Nanobody substitutions against barstar

The nanobody covers a mostly helical face of barstar, the barnase inhibitor, here from Microlunatus. The surface mixes tryptophans, small nonpolar side chains and a few charges, and extends onto neighboring strands.

Target sequence: MSGLRGGVRRVLGPAEEVGALLAEDGWDVGLVPRAGDDAALWDGLTSALALPGWFGRNLDALEEALHDLERPTALVVAAWWAYATARPDRWASLLELLTGRSAEEPPLLVVLAD

Starting nanobody: QVKLEESGGGLVQAGGSLRLSCAASGRTFSILYMGWFRQTPGKERELVAAISWSSGDKHYADSVKGRFTISRDNAKSTVYLQMNSLKPEDTAVYYCAALLEDSGLWYWGPGTQVTVSS

This is the structural model for those sequences.
């Protein structure tokens, strides 16, 4: 019986260790490394979600990709404050999109880690 | 929610100084950082200075290093920004800001205009 529930959580701890525990619990885990600018953020999201090279690298494209998820997915965002401080308004838009998706099925869990 | 109340903006000649203050009230127990961002028309808000609430570590934008100093008074939930050697390029709306752990978001004061005339 899967008890996997989506949401957005802030966790004190290293992103790699959190990701490993989530994978053991049945999550498809994507790690987003520390991002200090837009290029690093979109590189990290592309890698974490295994998105194709033609991915549009914008919120509309991300929303579409998240809609197409077929398995319980956990995004673990390392050093989340870095992008939140570098682009606070864009971070708020991203988090709003992720929060909205985290309420839908299949579950999306977003972890804001150290 | 957190409420931010800022003061100290105004008009100053290039080379002058201003001191901004910002007091936080409400849900202050979850503050990770406090500080200031600034914004000019047509651009997004950019970091000016921030201070970690627990450690006191300070962060500055490159454009203000050596000229601006951030400090805090945790007992009053207040941060201060001393702005020296002001340049016309520093003209902007300055927003006091607090990054809250429980939401993961920056919260903003109403903003105060700083205008540096040549």

Numbering is sequential along each chain, without an antibody scheme. All structures and outcomes come from comparing computed models, not from measurement. Substitutions are always in the binder, and each step builds on the current lead, initially the starting nanobody.

Step 1. L99I/L105F changes two CDR3 leucines: Leu99 rests on target Trp80, and Leu105 on target Ala92 and Leu95. The binder is predicted to bind about as before, so neither is kept. Both replacements hold these contacts, and Phe105 adds target Glu96. Binder Leu32 trades target Trp80 for Arg10, while binder Ala50 and His59 reach target Trp81, so gains and losses may cancel.

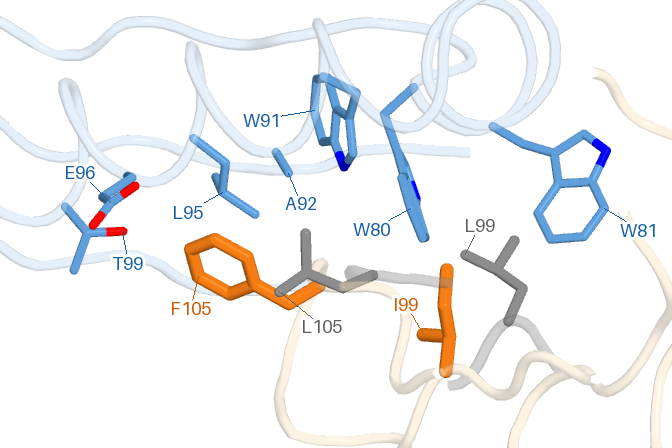
L99I/L105F near target Trp80, Ala92, Leu95 and Glu96, with old side chains gray, new ones orange and target residues blue. Here and below, any dashes link polar atoms that lie close in one sampled model; the text follows the consensus of the predictions, so the two can differ.

Step 2. L32T/E101Y replaces CDR1 Leu32, which lies against target Trp80, and CDR3 Glu101, which grazes target Arg10 and Leu12. The modelled variant looks neither better nor worse than the current lead and is set aside. Thr32 has no steady contact, while Tyr101 packs on target Arg10 and Leu12 and hydrogen-bonds to the backbone of Arg10 and Val11, possibly compensating.

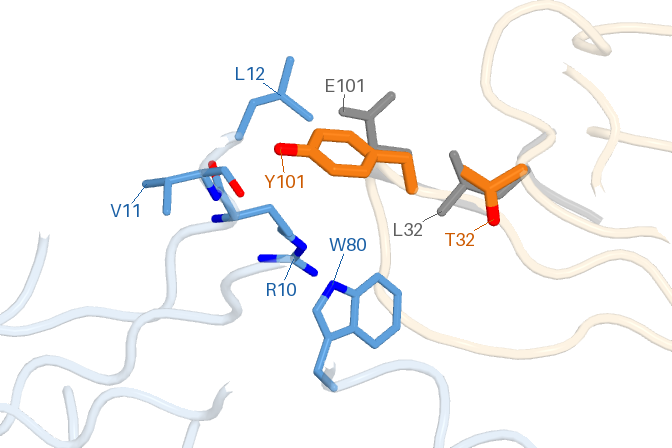
L32T/E101Y with target Arg10, Val11, Leu12 and Trp80.

Step 3. G104D adds a carboxylate at CDR3 Gly104, whose backbone hydrogen-bonds to target Trp91. Predicted binding falls far below the current lead's. Asp104 keeps the bond and meets target Leu95 and Leu112, but binder Leu32 loses target Trp80 and binder Trp106 loses target Pro88. Burying a charge among leucines is probably costly.

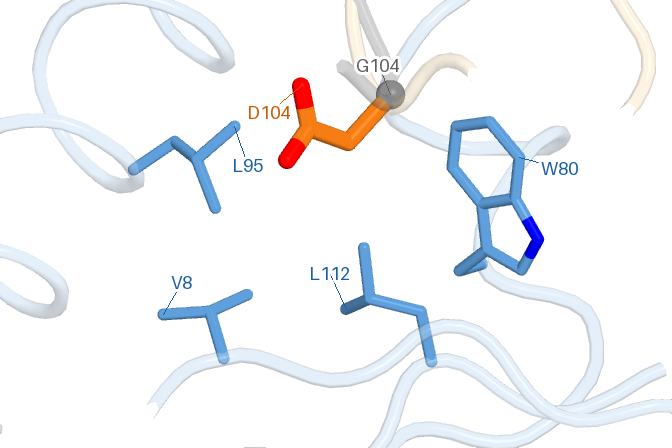
G104D among target Val8, Trp80, Leu95 and Leu112.

Step 4. G104V/W106M alters Gly104 together with CDR3 Trp106, which hydrogen-bonds to the backbone of target Ala84 and lies across Thr85 and Pro88. The binder is now expected to bind much less readily. The model cannot place it reliably. Methionine lacks the indole's hydrogen-bond donor and valine may constrain the loop, but their effects cannot be separated.

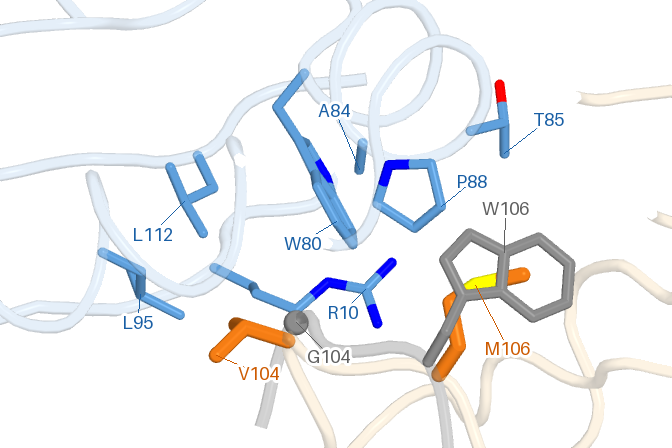
G104V/W106M with target Trp80, Ala84, Thr85, Pro88 and Leu95.

Step 5. G104I/W106V revisits the binder residues that bond to target Trp91 and Ala84. This looks like a far worse binder than the current lead in the model, again with no dependable placement. Both pairs remove the indole and put a beta-branched residue at 104, and either feature could be responsible.

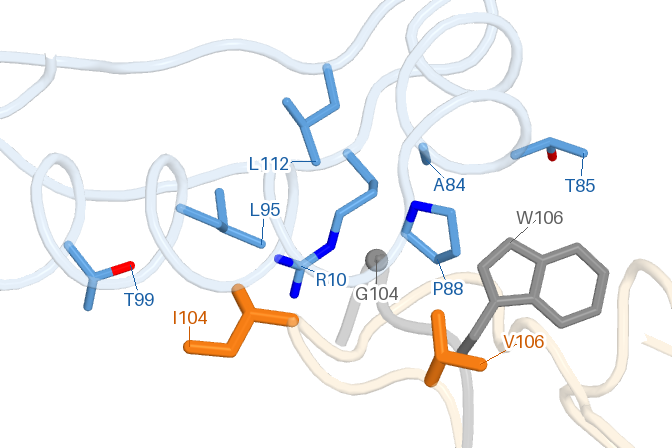
G104I/W106V laid onto the earlier design's pose, near target Ala84, Thr85, Pro88 and Leu95.

Step 6. W53L shrinks CDR2 Trp53, which has no steady contact with the target. The variant's computed binding outperforms the current lead, and it becomes the new lead. Leu53 makes no lasting contact either, so the contacts do not explain the gain.

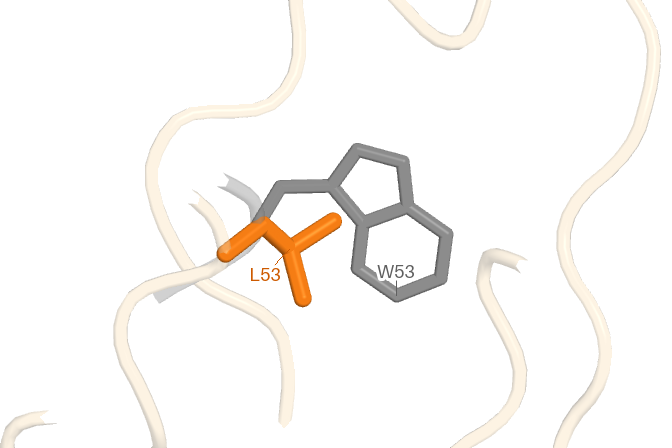
W53L, with no target residue close enough to draw.

Step 7. Y33R/S52D changes CDR1 Tyr33, which packs against target Trp81, and CDR2 Ser52, which has no stable partner on the target. The binder is predicted to bind more readily, and both substitutions carry forward. Arg33 still lies on Trp81, while Asp52 stays out of steady contact. A cation against an aromatic ring can be favorable, but neither substitution can be credited alone.

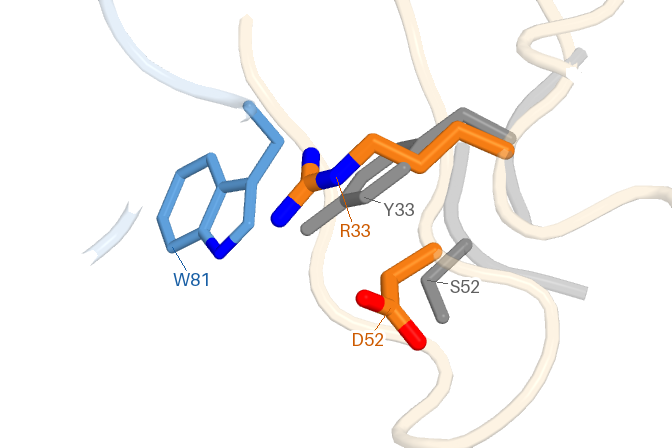
Y33R/S52D beside target Trp81.

Step 8. S103H enlarges CDR3 Ser103, which only brushes target Leu95. The modelled variant looks like a worse binder than the current lead. His103 is just as marginal a contact, leaving the decline unexplained.

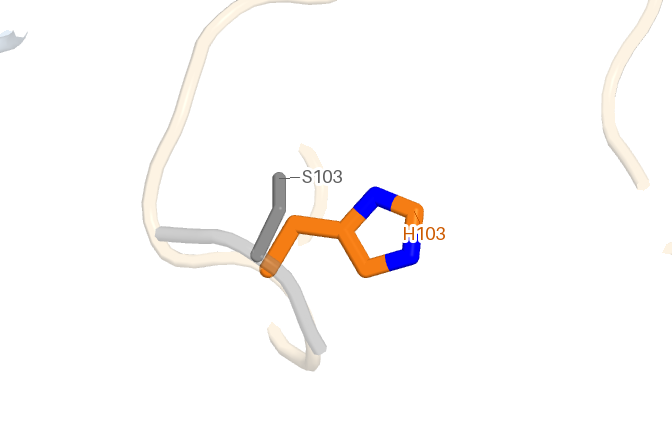
S103H, with no target residue near enough to show.

Step 9. L99I, now alone, moves the branch point of the binder side chain resting on target Trp80. Predicted binding greatly underperforms the current lead. Ile99 still touches Trp80, so the cost may lie in finer fit or loop shape. The neutral result in step 1 came with L105F and an earlier lead, suggesting that context matters.

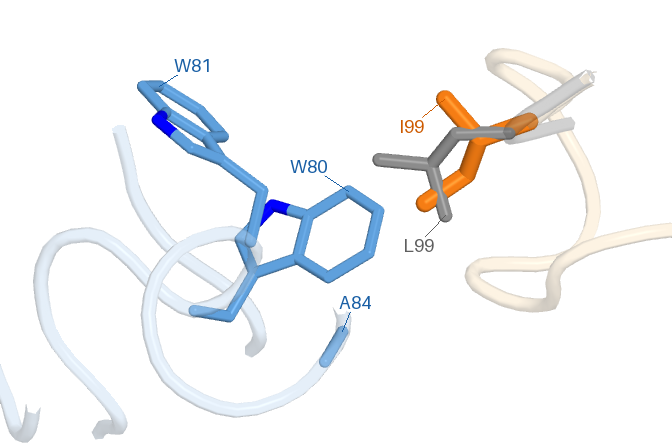
L99I with target Trp80, Trp81 and Ala84.

Step 10. L99H/L105Y puts polar rings in place of the leucines on target Trp80 and on target Ala92 and Leu95. The binder is expected to bind far less readily. Those contacts persist and Tyr105 hydrogen-bonds to the backbone of target Glu96, but the binder shifts and its Leu32 leaves Trp80. Histidine may fit poorly at 99, though tyrosine could share the blame.

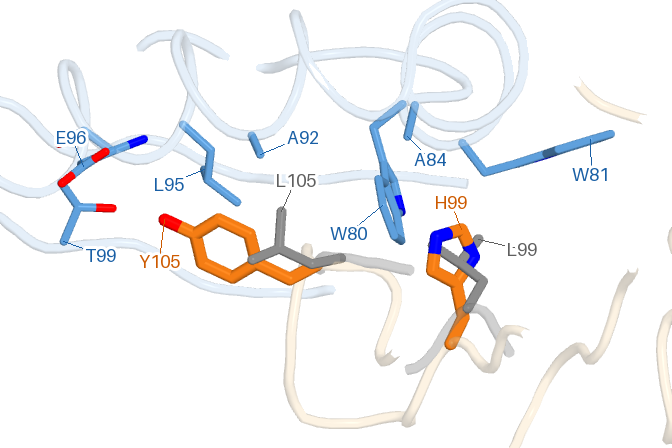
L99H/L105Y with target Trp80, Ala92, Leu95 and Glu96.

Step 11. R33Q removes the charge from the binder residue lying on target Trp81. In the model it looks neither better nor worse than the current lead, and Arg33 stays. Gln33 only skims target Trp81 and Thr85, so neither a positive charge nor close packing seems essential here.

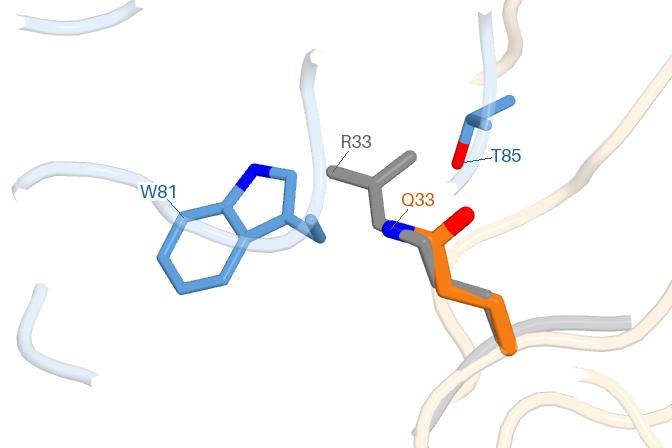
R33Q near target Trp81 and Thr85.

Step 12. G104F places an aromatic ring on Gly104, so far held only by its backbone bond to target Trp91. Computed binding outperforms the current lead, and the substitution is adopted. Phe104 preserves the bond and nestles among target Val8, Arg10, Trp80, Leu95 and Leu112. It probably fills a largely nonpolar pocket that glycine leaves empty and aspartate suits poorly.

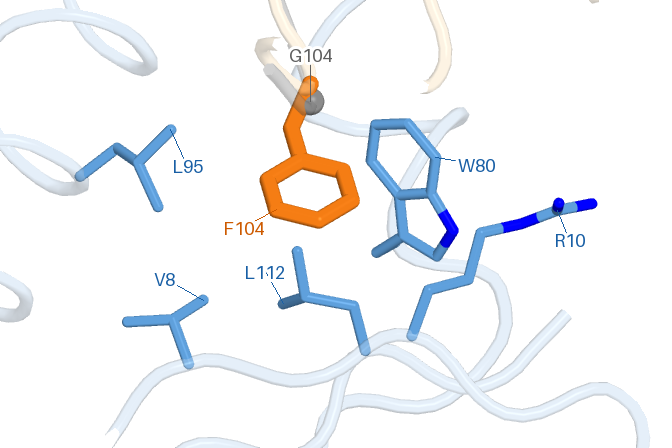
G104F among target Val8, Arg10, Trp80, Leu95 and Leu112.

Step 13. L105F/W106L changes Leu105, on target Ala92 and Leu95, and Trp106, on target Ala84 and Thr85. The binder is predicted to bind much less readily, and no reliable arrangement emerges. Phe105 was accommodated in step 1, so suspicion falls on losing the tryptophan, although that change is never tested alone.

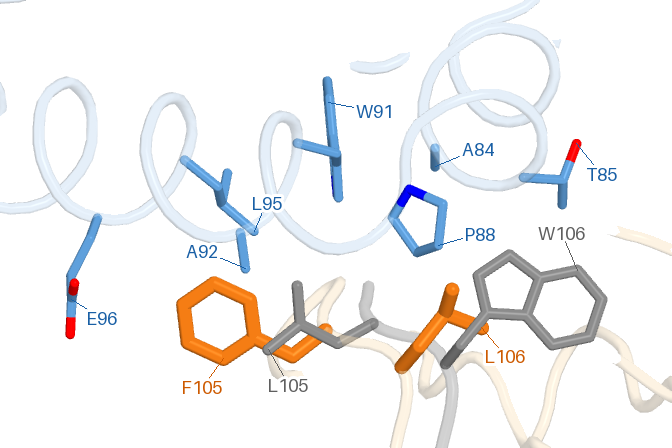
L105F/W106L with target Ala84, Thr85, Ala92 and Leu95.

Step 14. L99V shortens the binder's leucine on target Trp80. The modelled variant looks like a far worse binder than the current lead. Val99 retains the contact, but binder Glu44 and Glu101 stop packing on target Arg90 and Arg10, respectively. A small change here may unsettle the wider interface.

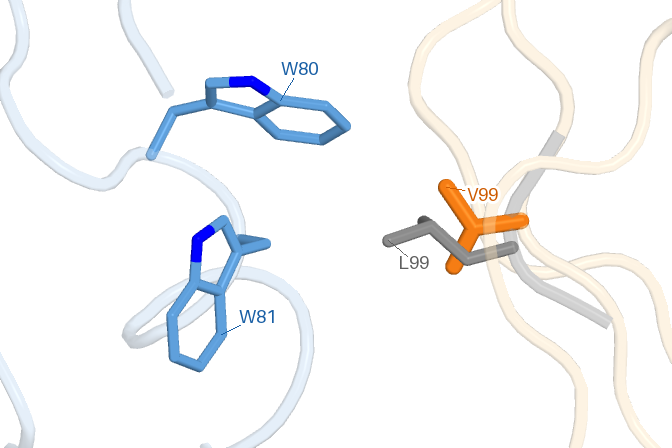
L99V beside target Trp80 and Trp81.

Step 15. R33Y/F104G reverts Arg33, on target Trp81, and Phe104, in the pocket by target Leu95 and Leu112. Predicted binding underperforms the current lead. Tyr33 still packs on Trp81, but Gly104 keeps only its backbone bond, and binder Leu32 loses target Arg10. The emptied pocket is a likely cause, given step 12.

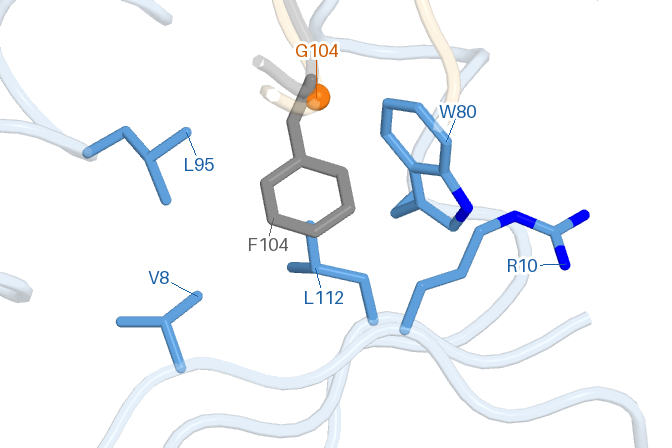
F104G with target Val8, Arg10, Trp80, Leu95 and Leu112.

Step 16. S103G strips the side chain from binder Ser103, at the fringe of target Leu95. The binder is expected to bind far less readily. New hydrogen bonds form, including from the backbones of Gly103 and Glu101 to target Arg10, but binder Leu32 and Glu101 lose their packing on Arg10, and Leu32 also leaves target Trp80. Glycine may let the loop rearrange unfavorably.

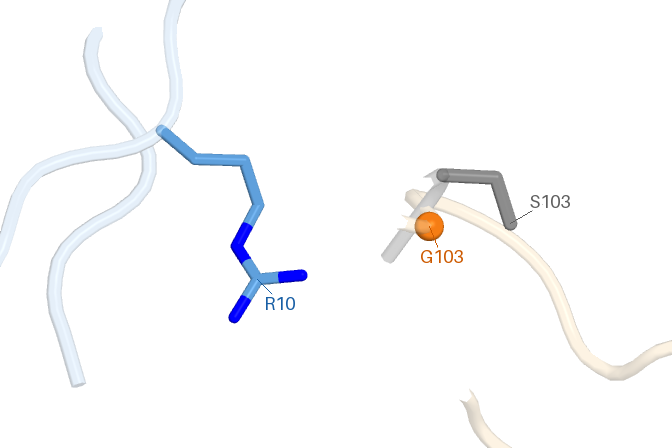
S103G near target Arg10, with the old binder laid onto the new pose.

Step 17. F104M/L105V changes the pocket-filling Phe104 and its neighbor on target Ala92 and Leu95. The modelled variant looks about as good as the current lead, which stands. Met104 keeps target Trp80, Leu112 and the Trp91 bond, while Val105 touches only Ala92. A flexible nonpolar chain apparently fills enough of the pocket.

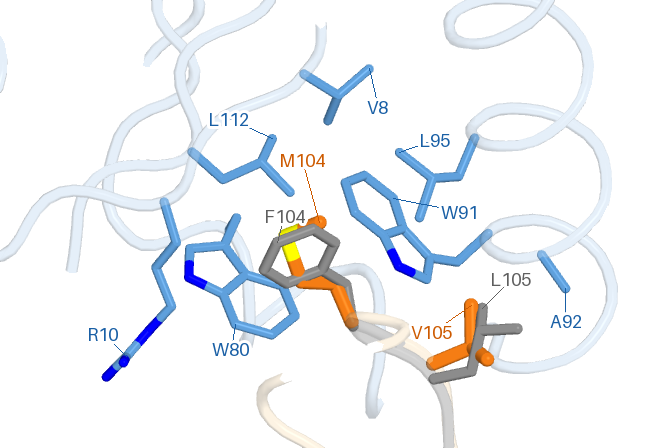
F104M/L105V with target Trp80, Trp91, Ala92, Leu95 and Leu112.

Step 18. L32G removes the CDR1 side chain now spanning target Arg10 and Trp80. Computed binding falls far short of the current lead. Gly32 has no steady contact, and binder Glu101 loses its packing and salt bridge with Arg10, despite new backbone bonds to that arginine. Leu32 may help position Arg10, a role perhaps less needed alongside Tyr101 in step 2.

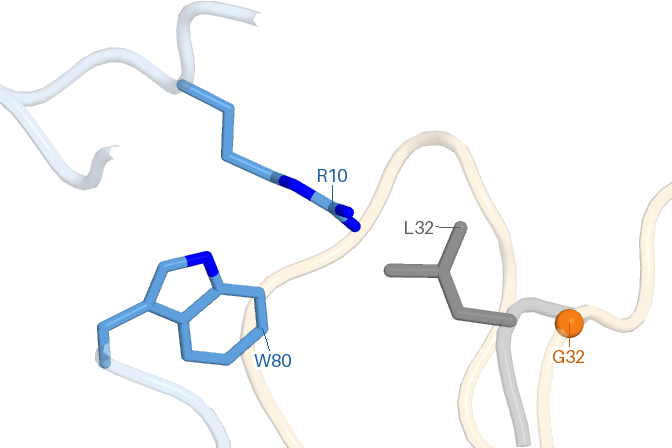
L32G with target Arg10 and Trp80.

Step 19. L105I reshapes the binder's leucine on target Ala92 and Leu95. The binder is predicted to bind much as before, so Leu105 stays. Ile105 touches only Ala92, and binder Glu101 no longer packs on target Arg10. Position 105 appears tolerant of different nonpolar shapes.

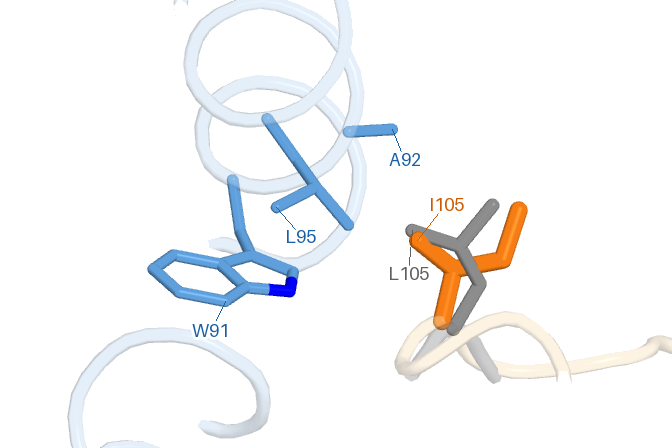
L105I near target Trp91, Ala92 and Leu95.

The best design is the lead from step 12, carrying Y33R/S52D/W53L/G104F. It has a confidently modelled interface and is predicted to bind far better than the start.

Final nanobody: QVKLEESGGGLVQAGGSLRLSCAASGRTFSILRMGWFRQTPGKERELVAAIDLSSGDKHYADSVKGRFTISRDNAKSTVYLQMNSLKPEDTAVYYCAALLEDSFLWYWGPGTQVTVSS

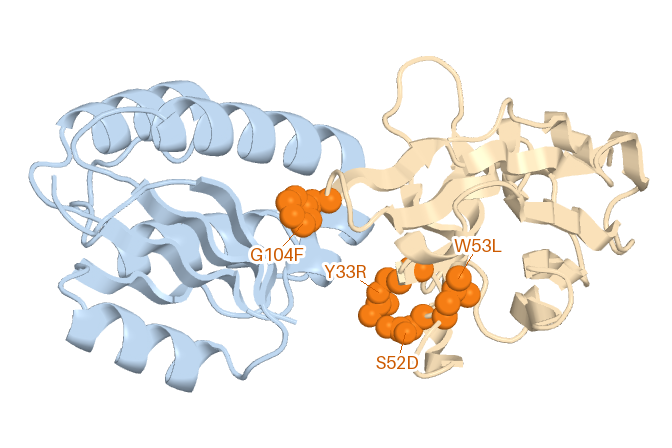
The final complex, with the target pale blue, the binder pale orange and side chains that differ from the start as orange spheres.

The predictions favor a CDR3 with a sizable nonpolar side chain at 104, phenylalanine or possibly methionine, in the pocket by target Trp80, Leu95 and Leu112, and with its backbone bonded to target Trp91. They also favor Leu99 on target Trp80, Trp106 at target Ala84 and Thr85, and Leu32 beside the salt bridge from binder Glu101 to target Arg10. Position 105 accepts several nonpolar residues, and 33 takes arginine or glutamine. Leu53, and Asp52 paired with Arg33, are favored without steady CDR2 contacts.

The framework contacts go untested but persist: binder Phe37, Leu47 and Trp108 cover target Thr85 and Pro88, while binder Glu44 and Arg45 pair with target Arg90 and Asp89. The models argue against aspartate at 104, glycine at 32, glycine or histidine at 103, and replacing Leu99 or, less certainly, Trp106. Extra hydrogen bonds do not make up for disturbed packing in these predictions.